# Side-chain requirements for a nanobody against an archaeal Trm112 protein

The site considered here, on a Trm112 family protein from a Nitrososphaerota archaeon, mixes hydrophobic side chains with charged ones across helices and loops. A binder must cover the former while leaving the latter with water or a suitable partner. Both the structures and the binding outcomes that follow come from computation, with nothing measured.

Target sequence: MRRSMLDILACPIDKYYPLELFEIDTTEDTTINETVIKEGVLFCTQCSRFYPITEEIPVMLPDELREKEKDIEFLQKWQEKIPNKITKNGNPWHL

Starting nanobody sequence: EVQLVESGGGLVQPGGSLRLSCAASGSISDYSLDAWYRQAPGKGRELVAGILLGIRKRYADSVKGRFTISRDNAKNTLYLQMNSLRPEDTAVYYCAFFNLSPERGKGKDYWGQGTLVTVSS

Backbone model:
Amino acid sequence: MRRSMLDILACPIDKYYPLELFEIDTTEDTTINETVIKEGVLFCTQCSRFYPITEEIPVMLPDELREKEKDIEFLQKWQEKIPNKITKNGNPWHL
Amino acid sequence: EVQLVESGGGLVQPGGSLRLSCAASGSISDYSLDAWYRQAPGKGRELVAGILLGIRKRYADSVKGRFTISRDNAKNTLYLQMNSLRPEDTAVYYCAFFNLSPERGKGKDYWGQGTLVTVSS
Repeated sequence: MRRSMLDILACPIDKYYPLELFEIDTTEDTTINETVIKEGVLFCTQCSRFYPITEEIPVMLPDELREKEKDIEFLQKWQEKIPNKITKNGNPWHL
Repeated sequence: EVQLVESGGGLVQPGGSLRLSCAASGSISDYSLDAWYRQAPGKGRELVAGILLGIRKRYADSVKGRFTISRDNAKNTLYLQMNSLRPEDTAVYYCAFFNLSPERGKGKDYWGQGTLVTVSS
């Protein structure tokens, strides 16, 4: 996810803006001098939904299109870098 | 497999208007962020406008009220209507499509080659 996308992204469920961004692993696109988030989390403070960023892609899908097992694996993998409000109390599911 | 072709750039006087087009070849995900970026000489590339999930539009503060982003789904084309143009709008304009869903065989992002807009008297 390009960091500039945060200026446009909103919660797909309740349309809340802005989302919180937690960067876990980043790289640089030197062509345009932009930070790219490889791994991270987007979080809606209004509904407490989280949206993983994996392999540069923010997974901004409704709950019924989310894959619970993949989301739980993501939270487990990055547990030490993700705030407890997400890992313990996040929606649609948490650890 | 998605190719983006931009058109509509050119030389225009201050206060003039231009309409940029970005035709996409191939299938684009329904879960995308469709955007226009611009890059002025000696500056980084900046976000100008975007459409989130084909519905929610947002604009950089510098272009609000002057620029309008839109998408024609039947033509698979993204537009940027630029009104009340100013010299500071001079840049190469790029269209981009960002995937918001992990899909097999789909790229993370797609970019056009850019189209030059020059606003000068």

Residues are numbered sequentially along each chain, without an antibody numbering scheme. Each mutant is made from, and compared with, the best design so far, called the incumbent. Substitutions always refer to the binder.

## Contacts from the three CDRs

With Y31H/L33P, predicted binding falls sharply. In the starting design, these CDR1 residues cover hydrophobic groups: Y31 lies against target L61 and L65, and L33 against target M5 and I8. The mutant has no reliable pose. Histidine is smaller and more polar than tyrosine, and proline constrains the backbone, so either could be responsible.

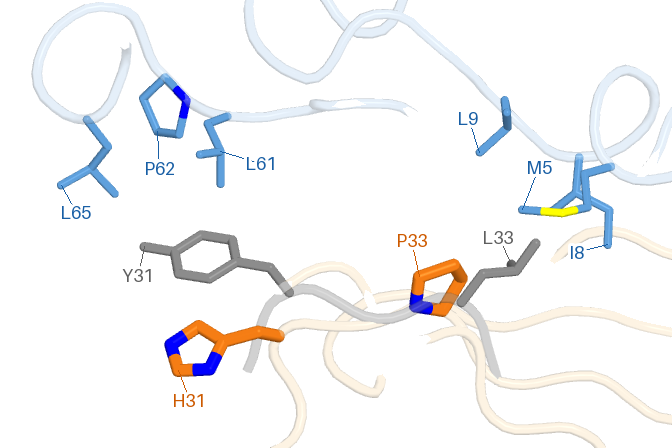
Y31H/L33P overlaid on the earlier pose near target M5, I8, L61 and L65, with old side chains gray, new ones orange and target residues blue. Here and below, any dashes link polar atoms that lie close in one sampled model; a bond that most other predictions lack is treated as absent in the text.

L100M/K108R makes the nanobody a much worse predicted binder. In CDR3, L100 rests on target P58 and forms a backbone-to-backbone hydrogen bond with target M60, while K108 touches target I57 and forms a salt bridge with target E56. Although hydrophobicity and charge are conserved, the mutant cannot be placed with confidence, and the two effects cannot be separated.

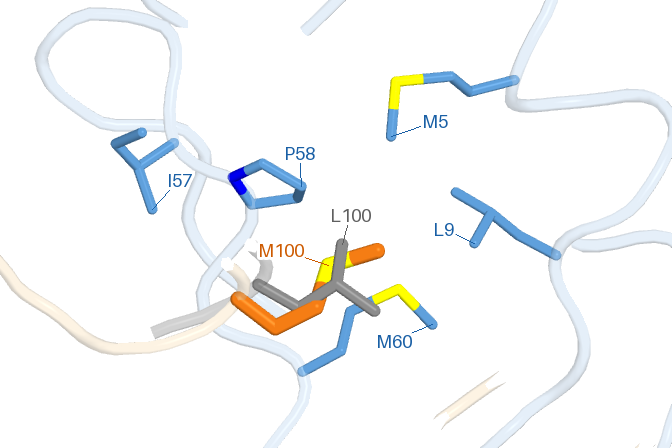
L100M beside target P58 and M60.

Applied to the incumbent, L33N/F98W strongly disfavors modelled binding. Binder L33 and F98 both touch target M5, and F98 also lies against target R2. No dependable pose remains. Asparagine may cover the hydrophobic patch poorly, or tryptophan may crowd it.

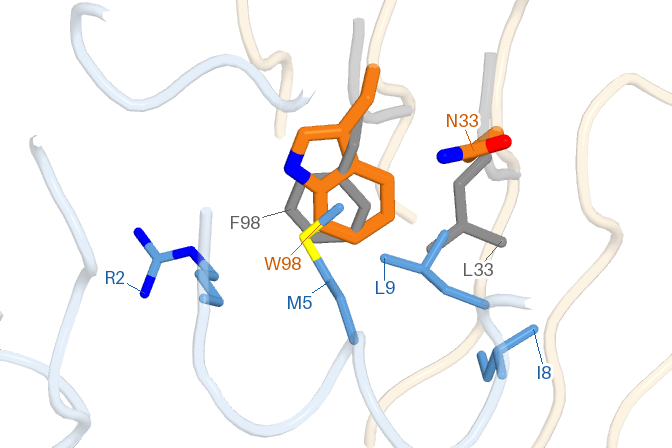
L33N/F98W overlaid on the earlier pose near target R2, M5 and I8.

L52A/N99Y is a large setback for predicted binding. L52, in CDR2, covers target L9 and A10, whereas N99 only grazes target I57 and P58. Alanine gives up hydrophobic surface and tyrosine adds bulk, but with the pose uncertain, neither can be singled out.

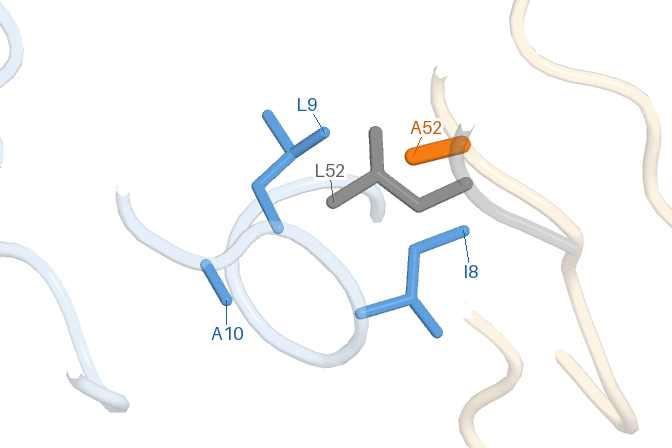
L52A beside target I8, L9 and A10.

Under L100I alone, computed binding drops steeply. Leucine's contacts with target P58 and M60 give way to an unresolved pose. Isoleucine is the same size but branches nearer the backbone, which suggests that shape matters here.

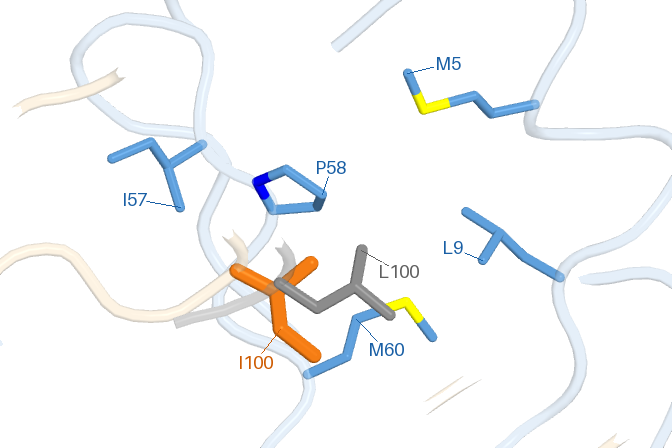
L100I beside target P58 and M60.

L100Y leaves the nanobody predicted to bind far less well. Again no convincing complex emerges. A rigid aromatic ring may fit poorly where leucine lies close to target P58 and the M60 backbone.

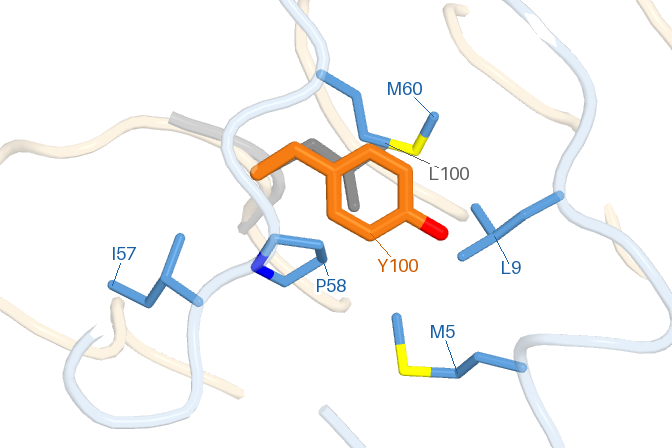
L100Y overlaid on the earlier pose near target P58 and M60.

## CDR2 and the target loop around A10

L52M strongly favors predicted binding and becomes the incumbent. Methionine keeps leucine's contacts with target L9 and A10 and extends to target P12 and M60. Elsewhere, binder Y31 gains target P62 and binder L100 gains target L9. The longer, flexible side chain apparently spans hydrophobic surface that leucine cannot reach.

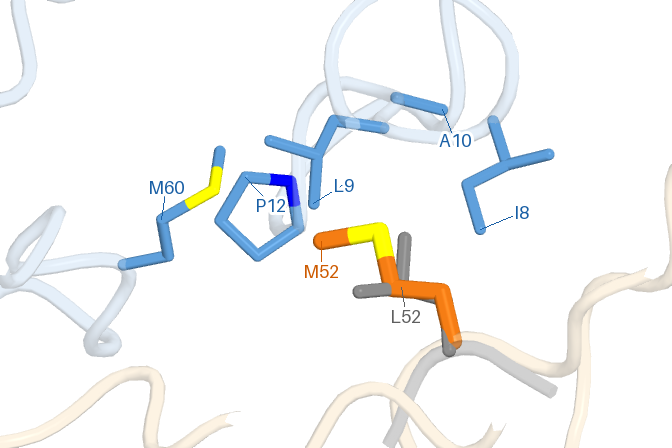
L52M among target L9, A10, P12 and M60.

Introduced into this binder, M52I is a major loss for modelled binding. The span from target L9 to M60 is replaced by an uncertain pose. Isoleucine is shorter and branched, so hydrophobicity alone seems insufficient.

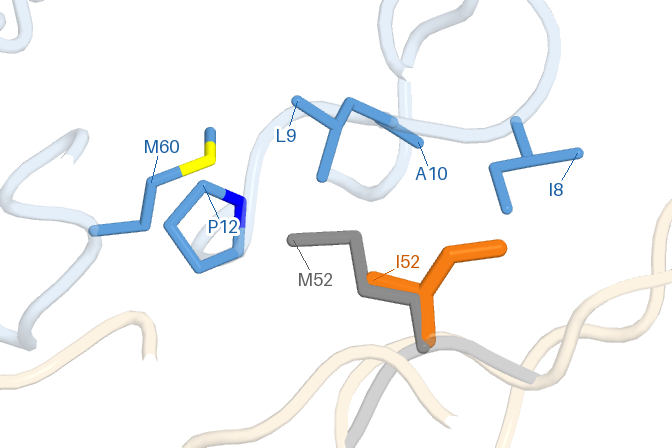
M52I overlaid on the earlier pose near target L9, A10, P12 and M60.

With L33I/M52F, predicted binding goes down. I33 keeps target M5 and I8 and adds L9. F52 retains target L9, A10 and M60 but trades P12 for I8. Binder R58 also loses target Y17, and binder L100 loses target L9. The ring may fit less well than methionine, although isoleucine could equally account for the decline.

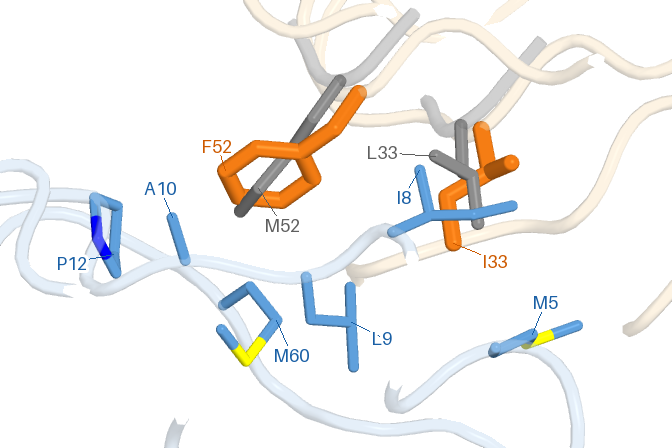
L33I/M52F near target M5, I8, L9, A10, P12 and M60.

## CDR3 and the target helices

D109E makes the nanobody a much better predicted binder and is carried forward. Both acids form a salt bridge with target R2. Glutamate also comes near the like-charged target E56, and binder L100 loses target P58, so the contacts do not readily explain the gain. The extra methylene may allow better salt-bridge geometry.

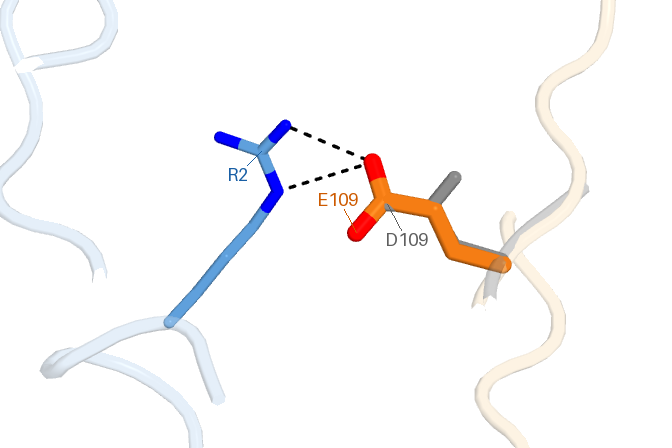
D109E beside target R2.

F98G/L100I heavily disfavors computed binding. Glycine gives up phenylalanine's hold on target R2 and M5. I100 exchanges target L9 for P58 but keeps the backbone hydrogen bond to M60, so isoleucine does not necessarily break it. Binder M52 loses target M60, while binder R56 and S101 gain hydrogen bonds to the target backbone. The missing ring is a plausible cause, but L100I was already damaging alone in the starting design.

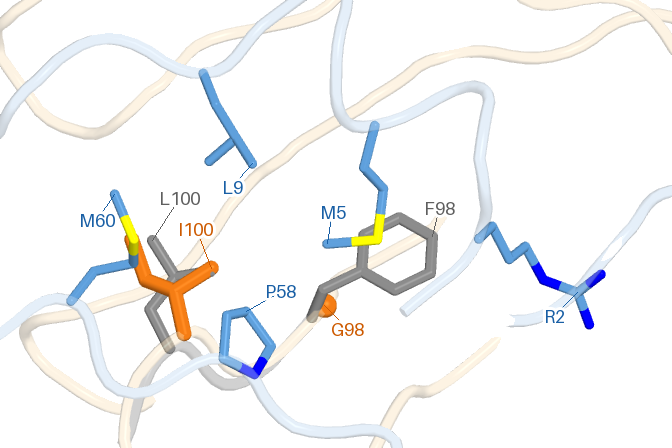
L100I/F98G near target R2, M5, L9, P58 and M60.

L33I by itself is a setback for predicted binding. Both isomers touch target M5, I8 and L9, but their surroundings shift. Binder L47 loses target S4, binder L53 loses target P12, and binder R56 replaces R58 in bonding to the target D7 backbone. The altered branching may change how the nanobody sits on the helix.

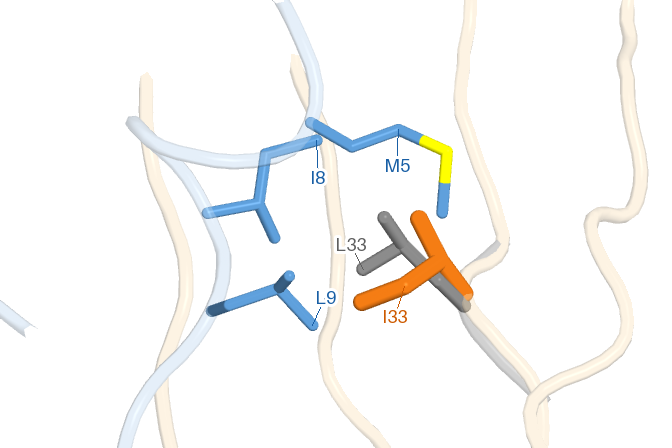
L33I against target M5, I8 and L9.

With Y31W, modelled binding stays about level, and tyrosine is retained. Either ring covers target L61, P62 and L65, so the larger one apparently finds nothing more to use.

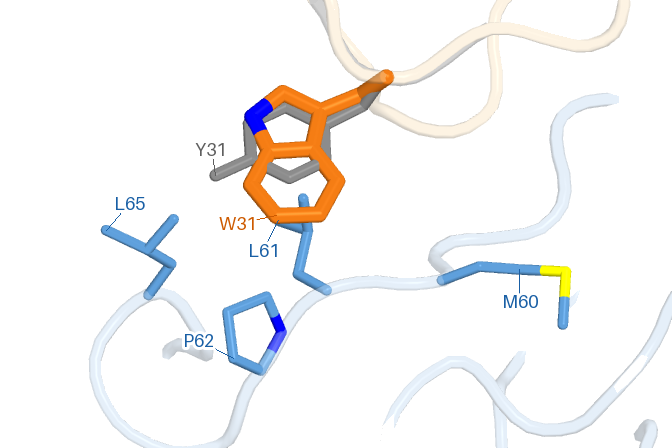
Y31W against target L61, P62 and L65.

## The surface from target R2 to I8

R58Y/N99S makes the nanobody a better predicted binder, and both substitutions are kept. Binder R58 had touched target I8 and Y17 and hydrogen-bonded to the target D7 backbone. Y58 instead lies against D7 and I8, while binder R56 supplies that bond. Binder I55 gains target P12 and K15 as binder L53 leaves P12. S99, like asparagine, only brushes target I57 and P58. The changes center on CDR2, but neither substitution is tested alone.

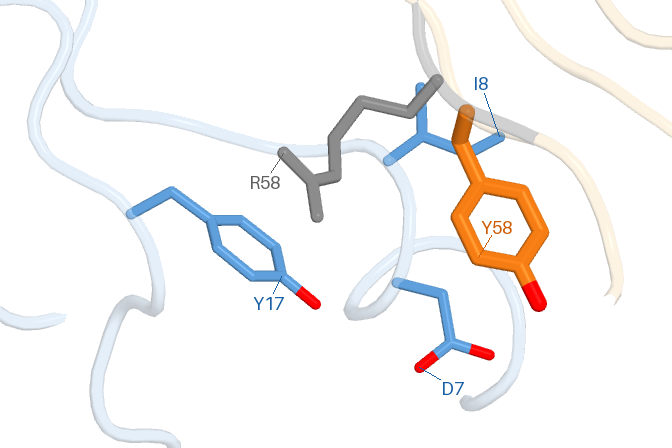
R58Y near target D7, I8 and Y17.

Applied to the incumbent, L33E/Y58H disfavors predicted binding. E33 still touches target M5, I8 and L9, and H58 still touches target D7 and I8, but binder M52 loses target P12 and M60. Placing a carboxylate against hydrophobic groups probably costs hydration energy, and the smaller ring may also contribute.

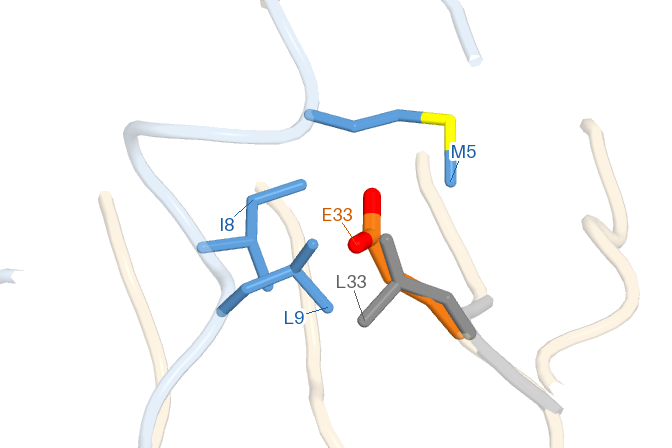
L33E against target M5, I8 and L9.

L33H is a severe setback for computed binding. Leucine's contacts with target M5, I8 and L9 give way to an unreliable pose. A flat, polar ring presumably matches this patch poorly in both shape and chemistry.

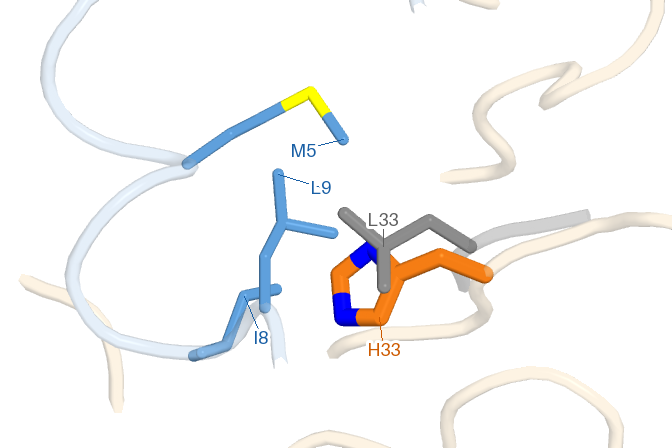
L33H near target M5, I8 and L9.

With G50A/F98K, predicted binding falls a long way. Alanine rests on target I8, which glycine only skimmed. Lysine loses phenylalanine's packing on target R2 and M5 and brings a positive charge near R2. Binder Y37 and L47 lose target S4, and binder M52 loses target P12. Repulsion is a likely contributor, although crowding by alanine cannot be excluded.

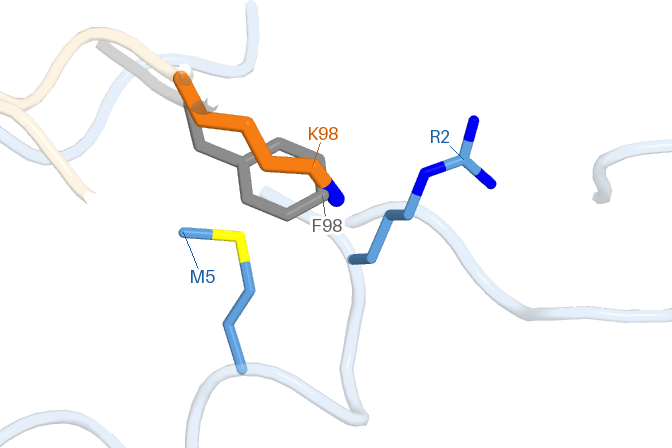
F98K near target R2 and M5.

## The assembled interface

The best design overall carries L52M, R58Y, N99S and D109E. It has a confidently modelled interface and is predicted to bind far better than the starting nanobody.

Final sequence: EVQLVESGGGLVQPGGSLRLSCAASGSISDYSLDAWYRQAPGKGRELVAGIMLGIRKYYADSVKGRFTISRDNAKNTLYLQMNSLRPEDTAVYYCAFFSLSPERGKGKEYWGQGTLVTVSS

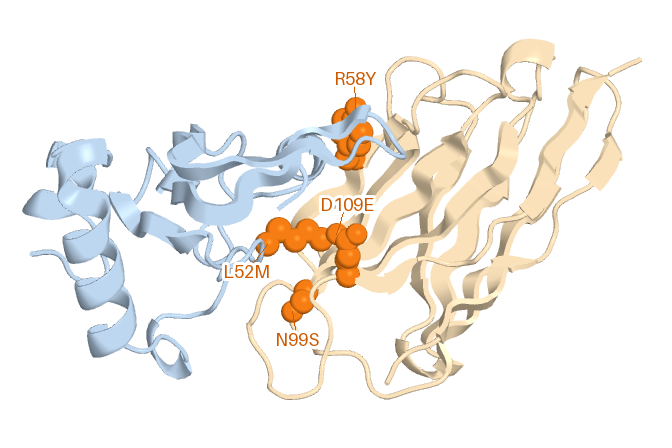
The final complex, with the target pale blue, the binder pale orange and side chains that differ from the start as orange spheres.

The predictions favor closely fitted hydrophobic side chains at the center of this site: leucine at binder 33 against target M5, I8 and L9, methionine at 52 reaching target P12 and M60, and leucine at 100 beside the backbone hydrogen bond to M60. Around these, they favor glutamate at 109 paired with target R2, and tyrosine or tryptophan at 31 over target L61, P62 and L65. Phenylalanine at 98, tyrosine at 58 with serine at 99, and lysine at 108 opposite target E56 are supported only by paired substitutions.

The models argue against isoleucine at binder 33, 52 or 100, histidine at 33 and tyrosine at 100. With less certainty, they also discourage other polar residues at 33, a short side chain at 52, and glycine or a positive charge at 98.